# Fitting a nanobody to the edge of a cupin

This site on a cupin type-2 domain-containing protein from the Terrabacteria group posed a problem of mixed chemistry. Its strands and loops set greasy isoleucine, methionine and proline side chains beside histidines, charged groups and exposed backbone. A nanobody binding there had to cover the nonpolar patches without leaving polar atoms buried and unpaired.

Target sequence: MFVGKGEPTPVEMIPGIFRKTMSTTAGMMLCEMTLRSGTHVPAHSHPHEQIGYVVSGSLRLRIGSEERRLDPGDAYGIPGGVEHEAWAEADTVLVEVFHPQREDYR

Starting nanobody: DVQLVESGGGLVQAGGSLGLSCAASGTISKRDYMGWYRQAPGKQREMVATSTYEGYTLYADSAKGRFTISRDNAKNTVYLQMNSLKPEDTAVYYCNYVELSGGGRIKKYWGQGTQVTVSS

A model of the two together, with the target as the first chain:
Amino acid sequence: MFVGKGEPTPVEMIPGIFRKTMSTTAGMMLCEMTLRSGTHVPAHSHPHEQIGYVVSGSLRLRIGSEERRLDPGDAYGIPGGVEHEAWAEADTVLVEVFHPQREDYR
Amino acid sequence: DVQLVESGGGLVQAGGSLGLSCAASGTISKRDYMGWYRQAPGKQREMVATSTYEGYTLYADSAKGRFTISRDNAKNTVYLQMNSLKPEDTAVYYCNYVELSGGGRIKKYWGQGTQVTVSS
């Protein structure tokens, strides 16, 4: 299955963050996230494991007790159940993959 | 469940000021966003300003420099001070509460809306 960049409709998840659910298989979901500069995602956790890649911008990300600033080309992995918190320090585009797929994101 | 009560809308001349307030009641999380969206006739609802419980704020480009959001966590109340109002700010302003709940679910709550009308 192929998905063109203009086909998914952006959904505002929380103020300043838009998700495009690009592709979904039985076990995996790929999303493109667009974050406005200054967006803060409060500390939270979920059972889905999550891998991300910074396409553009700047993301400060805390995973458990470890925090790091991520630039374009950097990646991250968040195990299921691990608390994480994020700050967009510029207008930022991320690609994220979830396993299992997030049904609330479909 | 969360209920939201807005107040402070009305009619004002261009260049004037208005303050909006919104009180939230019910089950309130500290992992949340409180703020304001607006919808003008024939347009989609758009974000104006939001604040997290910890005080991180976000503004639409159209609001920066003119609008100030503030939050009183003891009262679960968010305020929007709108200065230098323009006719294009005319809209119904909706209080918005967004909770990032356990398991990563997002719950959104909306107020009934308050009309702001800016005349030339």

All structures and binding effects described here came from computation, and none was measured. Residues are numbered sequentially along each chain, without an antibody numbering scheme. Each trial altered the working design, meaning the best nanobody found up to that point.

## CDR3 and the neighbouring loops

In trial 1, the L100A/I106L variant was predicted to bind far less tightly than the starting nanobody. The binder's Leu100 had rested against target His44, and its Ile106 against target Met13 and Ile14. Alanine offers less nonpolar surface and leucine branches differently, so either could have spoiled the fit, but the model gave no reliable placement to inspect.

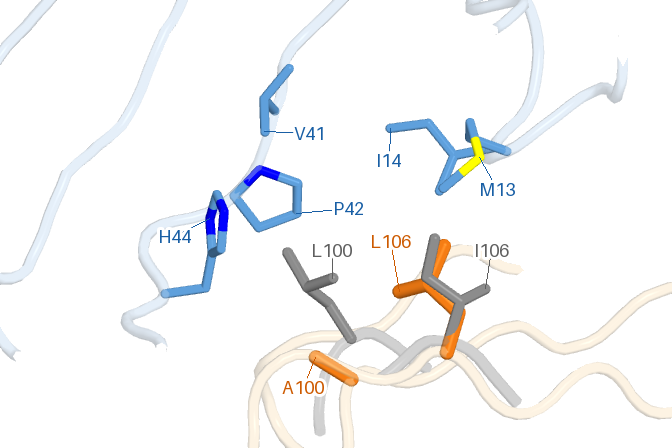
I106L and L100A near target Met13, Ile14, Pro42 and His44, with old side chains gray, new ones orange and target residues blue. Dashes in these pictures mark polar contacts in a single prediction; some don't hold up in repeat predictions, and the text doesn't count them.

Once Y59L/R105K was introduced in trial 2, the nanobody was expected to be neither a tighter nor a weaker binder. Binder position 59 hydrogen-bonded to target Arg36 through its backbone, which leucine could do as well as tyrosine. Lysine at 105, like arginine, only grazed target Asp104. The working design stayed as it was.

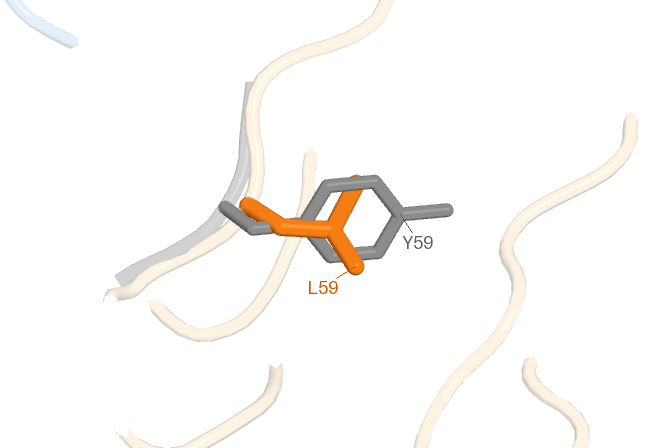
A close view of Y59L, with no target residue near enough to be drawn.

With R31F/L100V/G104R in trial 3, the modelled complex weakened greatly. The binder's Arg31 had lain against target Pro42, hydrogen-bonded to the Ala43 backbone and formed a salt bridge with Glu83. Binder Gly104 had used its backbone to bond with target Ser45 and Arg102. Phenylalanine lacks arginine's polar tip, valine shortens the reach toward target His44, and arginine adds bulk where glycine had none. No dependable complex emerged to separate these possible causes.

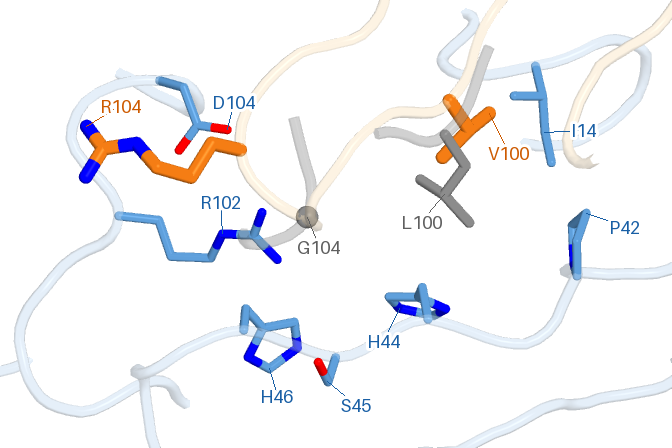
G104R and L100V beside target Pro42, His44, Ser45, Arg102 and Asp104.

When Y33W/N96K was present in trial 4, the predicted hold loosened sharply. Binder Tyr33 had nestled among target Ile14, Pro15, His40 and Pro42, bonding to the His40 backbone, while binder Asn96 sat at the fringe of Pro15. A larger ring or a new charge may have been hard to accommodate by this nonpolar patch, although the variant's position on the target was too uncertain to tell.

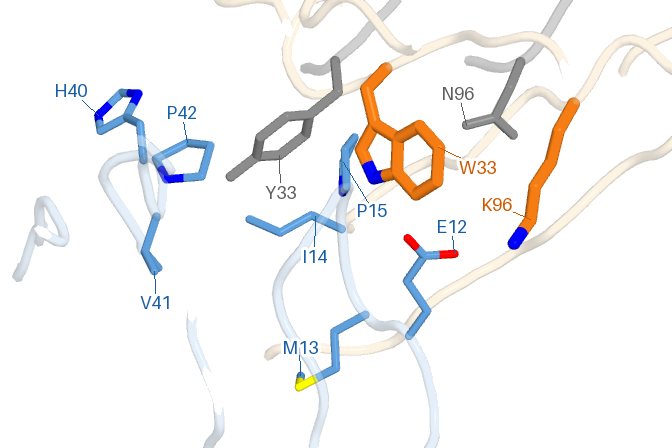
Y33W and N96K near target Ile14, Pro15, His40 and Pro42.

## CDR2 and the strand around target His40

After L58S/R105Y in trial 5, the nanobody was predicted to hold on much more loosely. The binder's Leu58 had skimmed target Pro15, Gly16 and the stretch from Arg36 to Thr39. Serine hydrogen-bonded to the target's Ser37 backbone and touched Thr39, while binder Tyr105 settled against target Asp104. These apparent gains did not explain the decline.

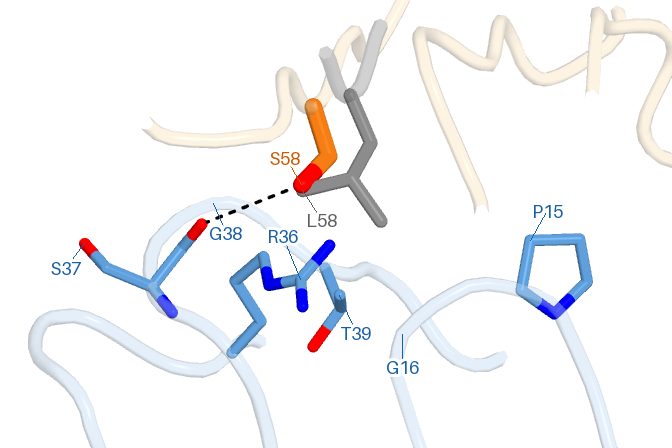
L58S alongside target Arg36, Ser37, Gly38 and Thr39.

For T52E/G103S in trial 6, computed binding improved, and both changes entered the working design. Binder Thr52 had simply leaned on target His40, whereas glutamate kept that contact and added a hydrogen bond. A carboxylate is a natural partner for a histidine NH, which plausibly helped.

Binder Ser103 made only glancing contact with target Ser45 and His46, but its surroundings shifted. Binder Gly102 gained a backbone bond to target Ser45, binder Gly104 lost its bond to target Arg102, and binder Leu100 moved from target His44 to Pro42. Binder Leu58 also closed onto target Thr39. Neither change could take sole credit.

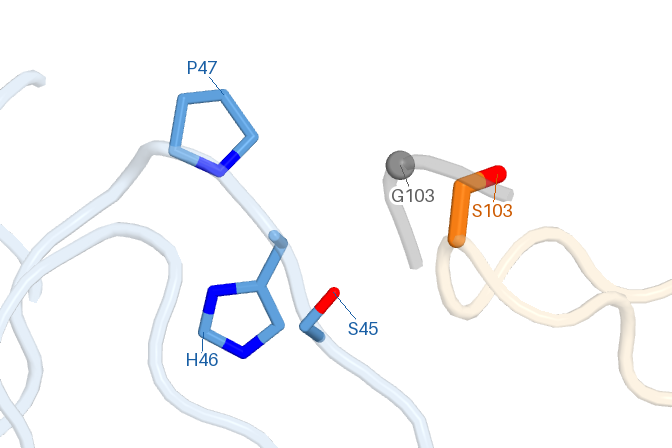
G103S next to target Ser45, His46 and Pro47.

In trial 7, the Y33F/Y56A/G104K variant was expected to bind far less tightly than the new working design. Binder Phe33 kept its nonpolar contacts but could not bond to the target's His40 backbone. Alanine at 56 gave up tyrosine's packing against target His40 and Trp87, along with a hydrogen bond to Trp87. Binder Lys104 made little contact, and binder Gly102 lost its bond to target Ser45. Stripping position 56 looked costly, though it was not tested alone.

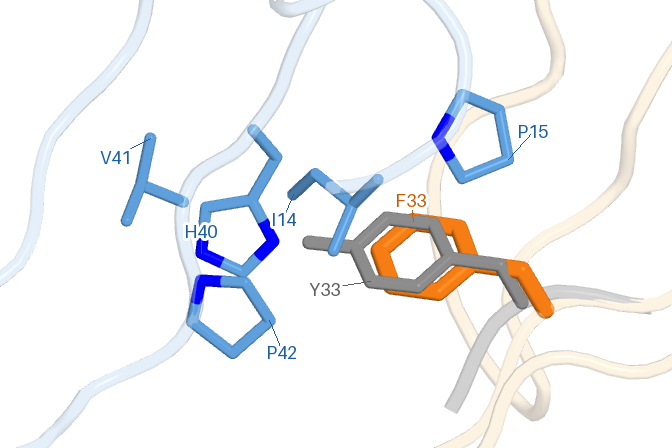
Y33F among target Ile14, Pro15, His40 and Pro42.

Once L58F/L100I was introduced in trial 8, the nanobody became a weaker binder in the model. Binder Phe58 kept target Thr39 but traded Gly38 for Gly16 and Arg36. Isoleucine at 100 still met target Pro42, while binder Arg31 slipped away from it. The new shapes may have fitted less well, but the contacts offered no clear cause.

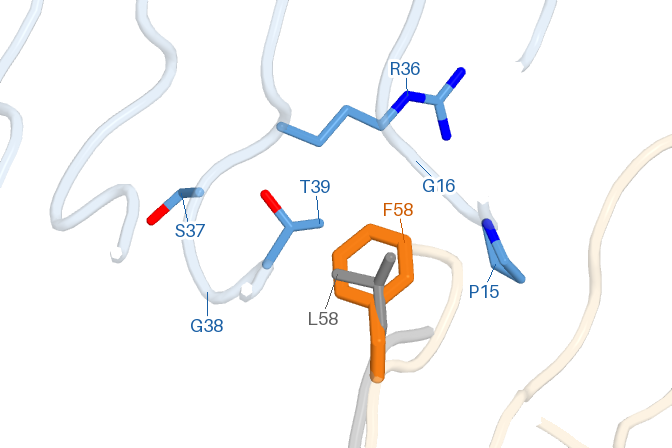
L58F facing target Gly16, Arg36, Gly38 and Thr39.

## Nonpolar patches and their polar borders

With L100N/S103H/I106M in trial 9, the predicted complex weakened severely and had no trustworthy arrangement. Asparagine put a polar amide where binder Leu100 had covered target Pro42. Methionine replaced the branched Ile106 that had fitted against target Met13 and Ile14, and histidine added bulk near target Ser45. Poorer nonpolar packing was one reasonable guess.

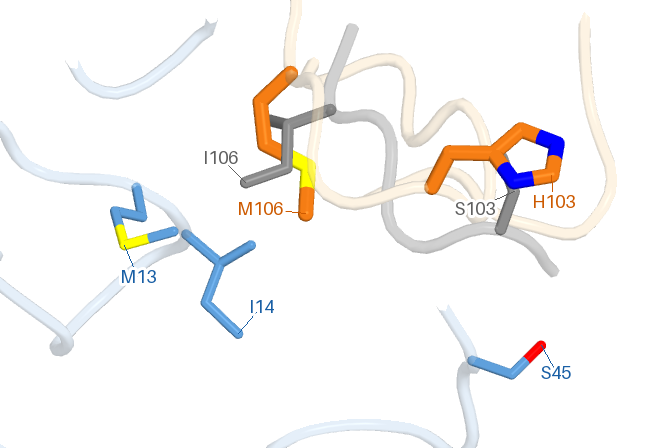
I106M and S103H near target Met13, Ile14 and Ser45.

When Y56Q/L58Y was present in trial 10, the computed hold became much looser. Binder Gln56 lost the contacts with target His40 and Trp87 and merely brushed Gly38. Tyrosine at 58 touched target Gly38 and Thr39 as leucine had, while binder Arg31 and Tyr33 both came away from target Pro42. As in trial 7, a large decline accompanied a residue at 56 that no longer reached target His40.

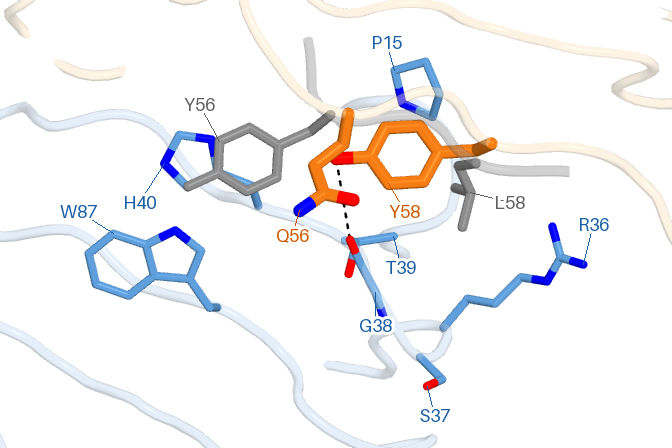
L58Y and Y56Q near target Gly38, Thr39, His40 and Trp87.

After Y56K/G102S in trial 11, the nanobody was expected to hold on about as tightly as the working design, which was retained. Binder Lys56 lost target Trp87, but it lay against His40 and Gly38 and hydrogen-bonded to the Gly38 backbone. Its long hydrocarbon stem and terminal amine apparently stood in for tyrosine's ring and hydroxyl. Binder Ser102 preserved the backbone bond to target Ser45.

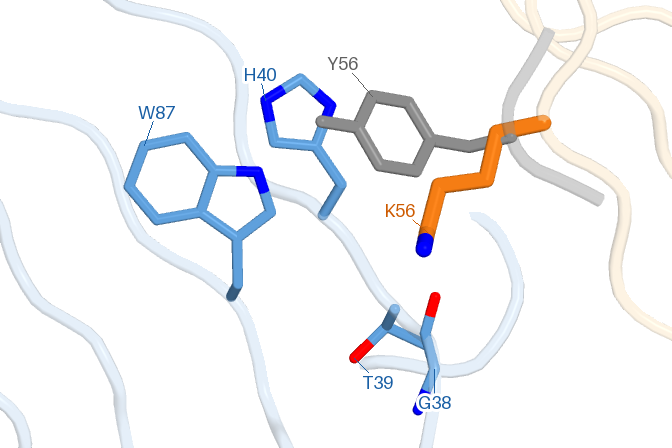
Y56K beside target Gly38, His40 and Trp87.

For R31N/S101T in trial 12, predicted binding was essentially unchanged, and neither change was kept. Binder Asn31 reproduced arginine's contact with target Pro42 and its hydrogen bond to the Ala43 backbone, suggesting that a polar group could serve without a positive charge. Threonine at 101 stayed on the periphery of target His44, which binder Leu100 now touched again.

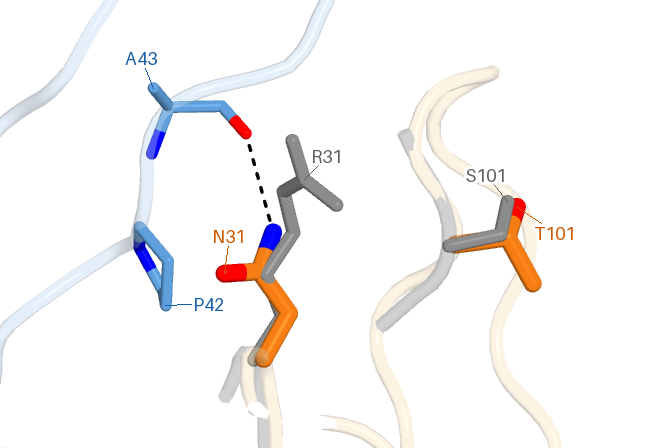
R31N and S101T shown with target Pro42 and Ala43.

In trial 13, the E52N/L100F variant was modelled as binding about as tightly as the working design and did not replace it. Binder Phe100 spread beyond target Pro42 to Ile14, Val41 and His44. Meanwhile, binder Asn52 lost glutamate's hydrogen bond to target His40, binder Tyr56 lost its packing against target Trp87, and binder Arg31 left target Pro42. A gain in nonpolar coverage may have offset those losses.

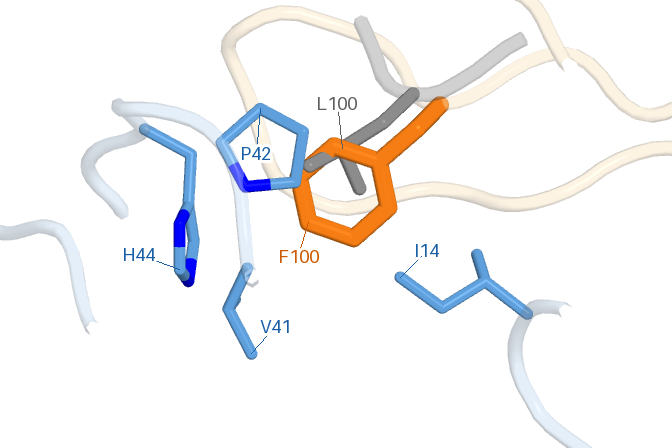
L100F against target Ile14, Val41, Pro42 and His44.

## CDR1 and the rim of the interface

Once R31L/Y33Q/I106L was introduced in trial 14, the nanobody became a far weaker predicted binder. Binder Leu31, with no polar tip for the target's Ala43 backbone, made no lasting contact. Binder Gln33 still touched target Ile14 and Pro15 but lost Pro42 and the His40 bond. Leucine at 106 retained target Met13 and Ile14, so the visible damage lay mainly in CDR1. Added contacts from binder Leu100 and Lys108 evidently did not compensate.

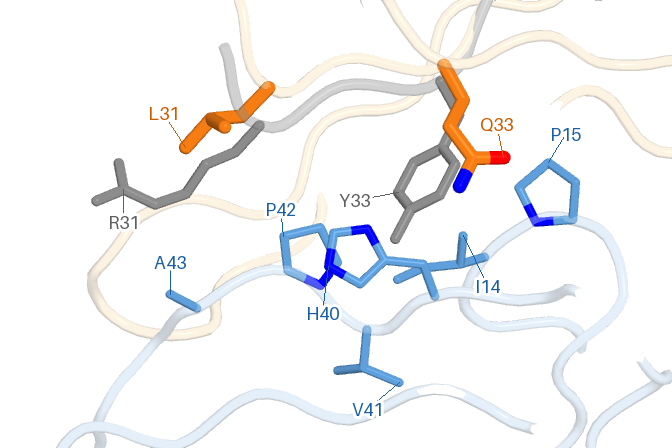
Y33Q and R31L near target Ile14, Pro15, His40, Pro42 and Ala43.

With Y56W/L58V in trial 15, the computed complex weakened. Binder Trp56 still lay against target His40 and Trp87 but lacked tyrosine's hydrogen bond. Valine at 58 kept target Thr39 and exchanged Gly38 for Arg36, while binder Arg31 lost target Pro42. A larger ring perhaps could not replace packing combined with a polar bond, though the shorter side chain at 58 could equally have been responsible.

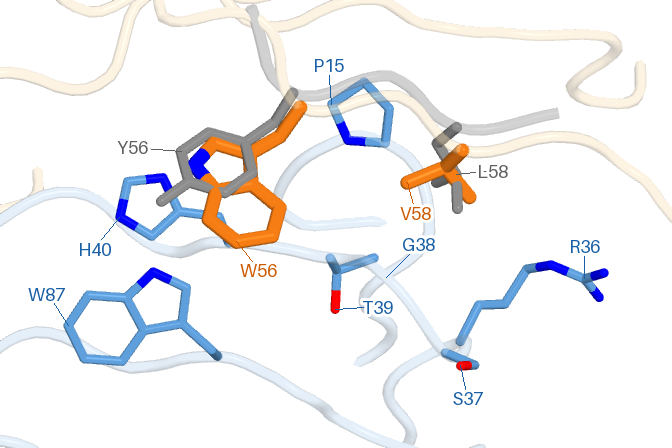
L58V and Y56W beside target Arg36, Thr39, His40 and Trp87.

When Y33F/G102R was present in trial 16, the predicted hold tightened, and both changes joined the working design. Binder Phe33 covered target Ile14, Pro15 and Pro42 without tyrosine's bond to His40. Binder Arg102 kept the backbone bond to target Ser45, and binder Lys108 gained one to the target's Met13 backbone. Binder Arg31 and Leu58 lost contact with target Pro42 and Thr39, respectively.

These mixed shifts did not clearly account for the gain. They did suggest that the hydroxyl at 33 was dispensable, and that trial 7 had suffered mainly from its other changes.

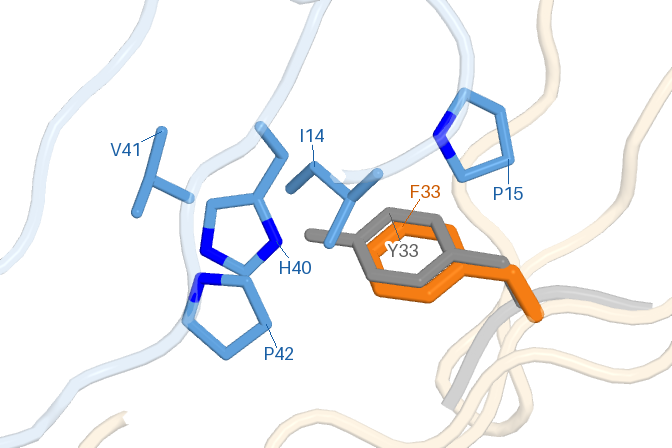
Y33F set against target Ile14, Pro15, His40 and Pro42.

After D32N/E54A/R105Q in trial 17, the nanobody was expected to hold on more tightly, and all three changes were kept. None of the original side chains had steady contact with the target, and among the replacements only Gln105 even grazed it, at Asp104. Direct contacts therefore did not explain the result. Removing acidic groups may have eased longer-range repulsion, since binder Glu54 had sat near target Glu85 in earlier models.

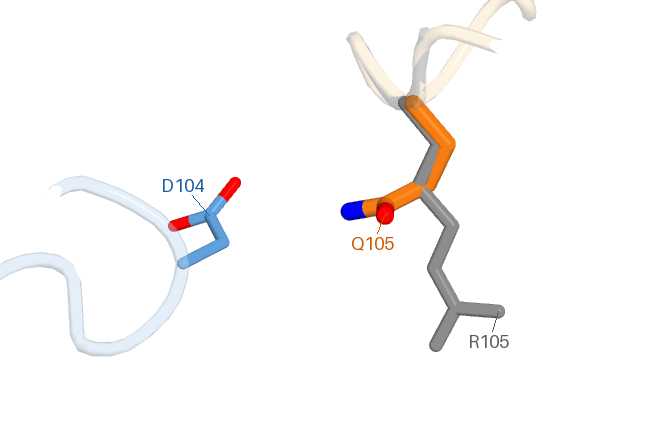
R105Q near target Asp104.

## What this target wants from a binder

The best design overall carried D32N/Y33F/T52E/E54A/G102R/G103S/R105Q. It was predicted to bind far better than the starting nanobody, with a confidently modelled interface.

Final nanobody: DVQLVESGGGLVQAGGSLGLSCAASGTISKRNFMGWYRQAPGKQREMVATSEYAGYTLYADSAKGRFTISRDNAKNTVYLQMNSLKPEDTAVYYCNYVELSRSGQIKKYWGQGTQVTVSS

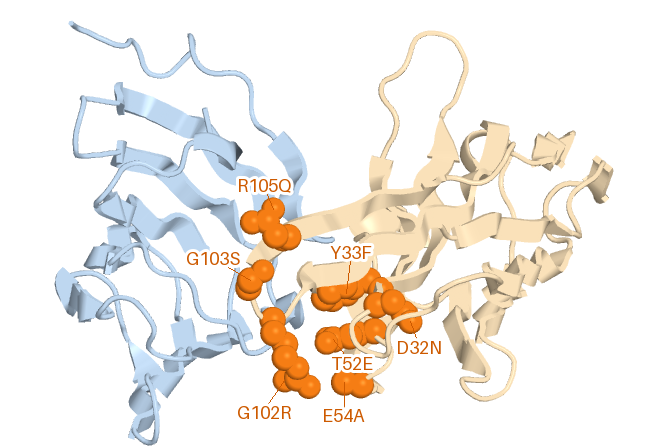
The whole final complex, with the target pale blue, the binder pale orange and the side chains that differ from the start as orange spheres.

The predictions favored nonpolar cover for target Met13, Ile14, Pro15 and Pro42. The binder supplied it with Phe33, Val98, Leu100 and Ile106, helped by Thr50. Leucine or possibly phenylalanine suited position 100, while every variant with a smaller or polar residue there fared badly.

Around target His40, the models favored a hydrogen-bond acceptor such as glutamate at binder position 52, and a residue at 56 that both packed and hydrogen-bonded, such as tyrosine or lysine. Position 31 appeared to need a polar tip for the target's Ala43 backbone, while position 102 bonded to target Ser45 through its backbone and accepted varied side chains. Binder Tyr37 and Lys108 secured target Glu12 and Met13, and binder Asp61 paired with target Arg36. These three were never varied.

The predictions argued against a greasy residue at binder position 31, tryptophan or glutamine at 33, alanine or glutamine at 56, long basic side chains at 104, and replacing Leu58 or Ile106. They also leaned toward neutral residues at 32, 54 and 105 on the rim. Because every trial combined changes, these preferences remained inferences about individual positions.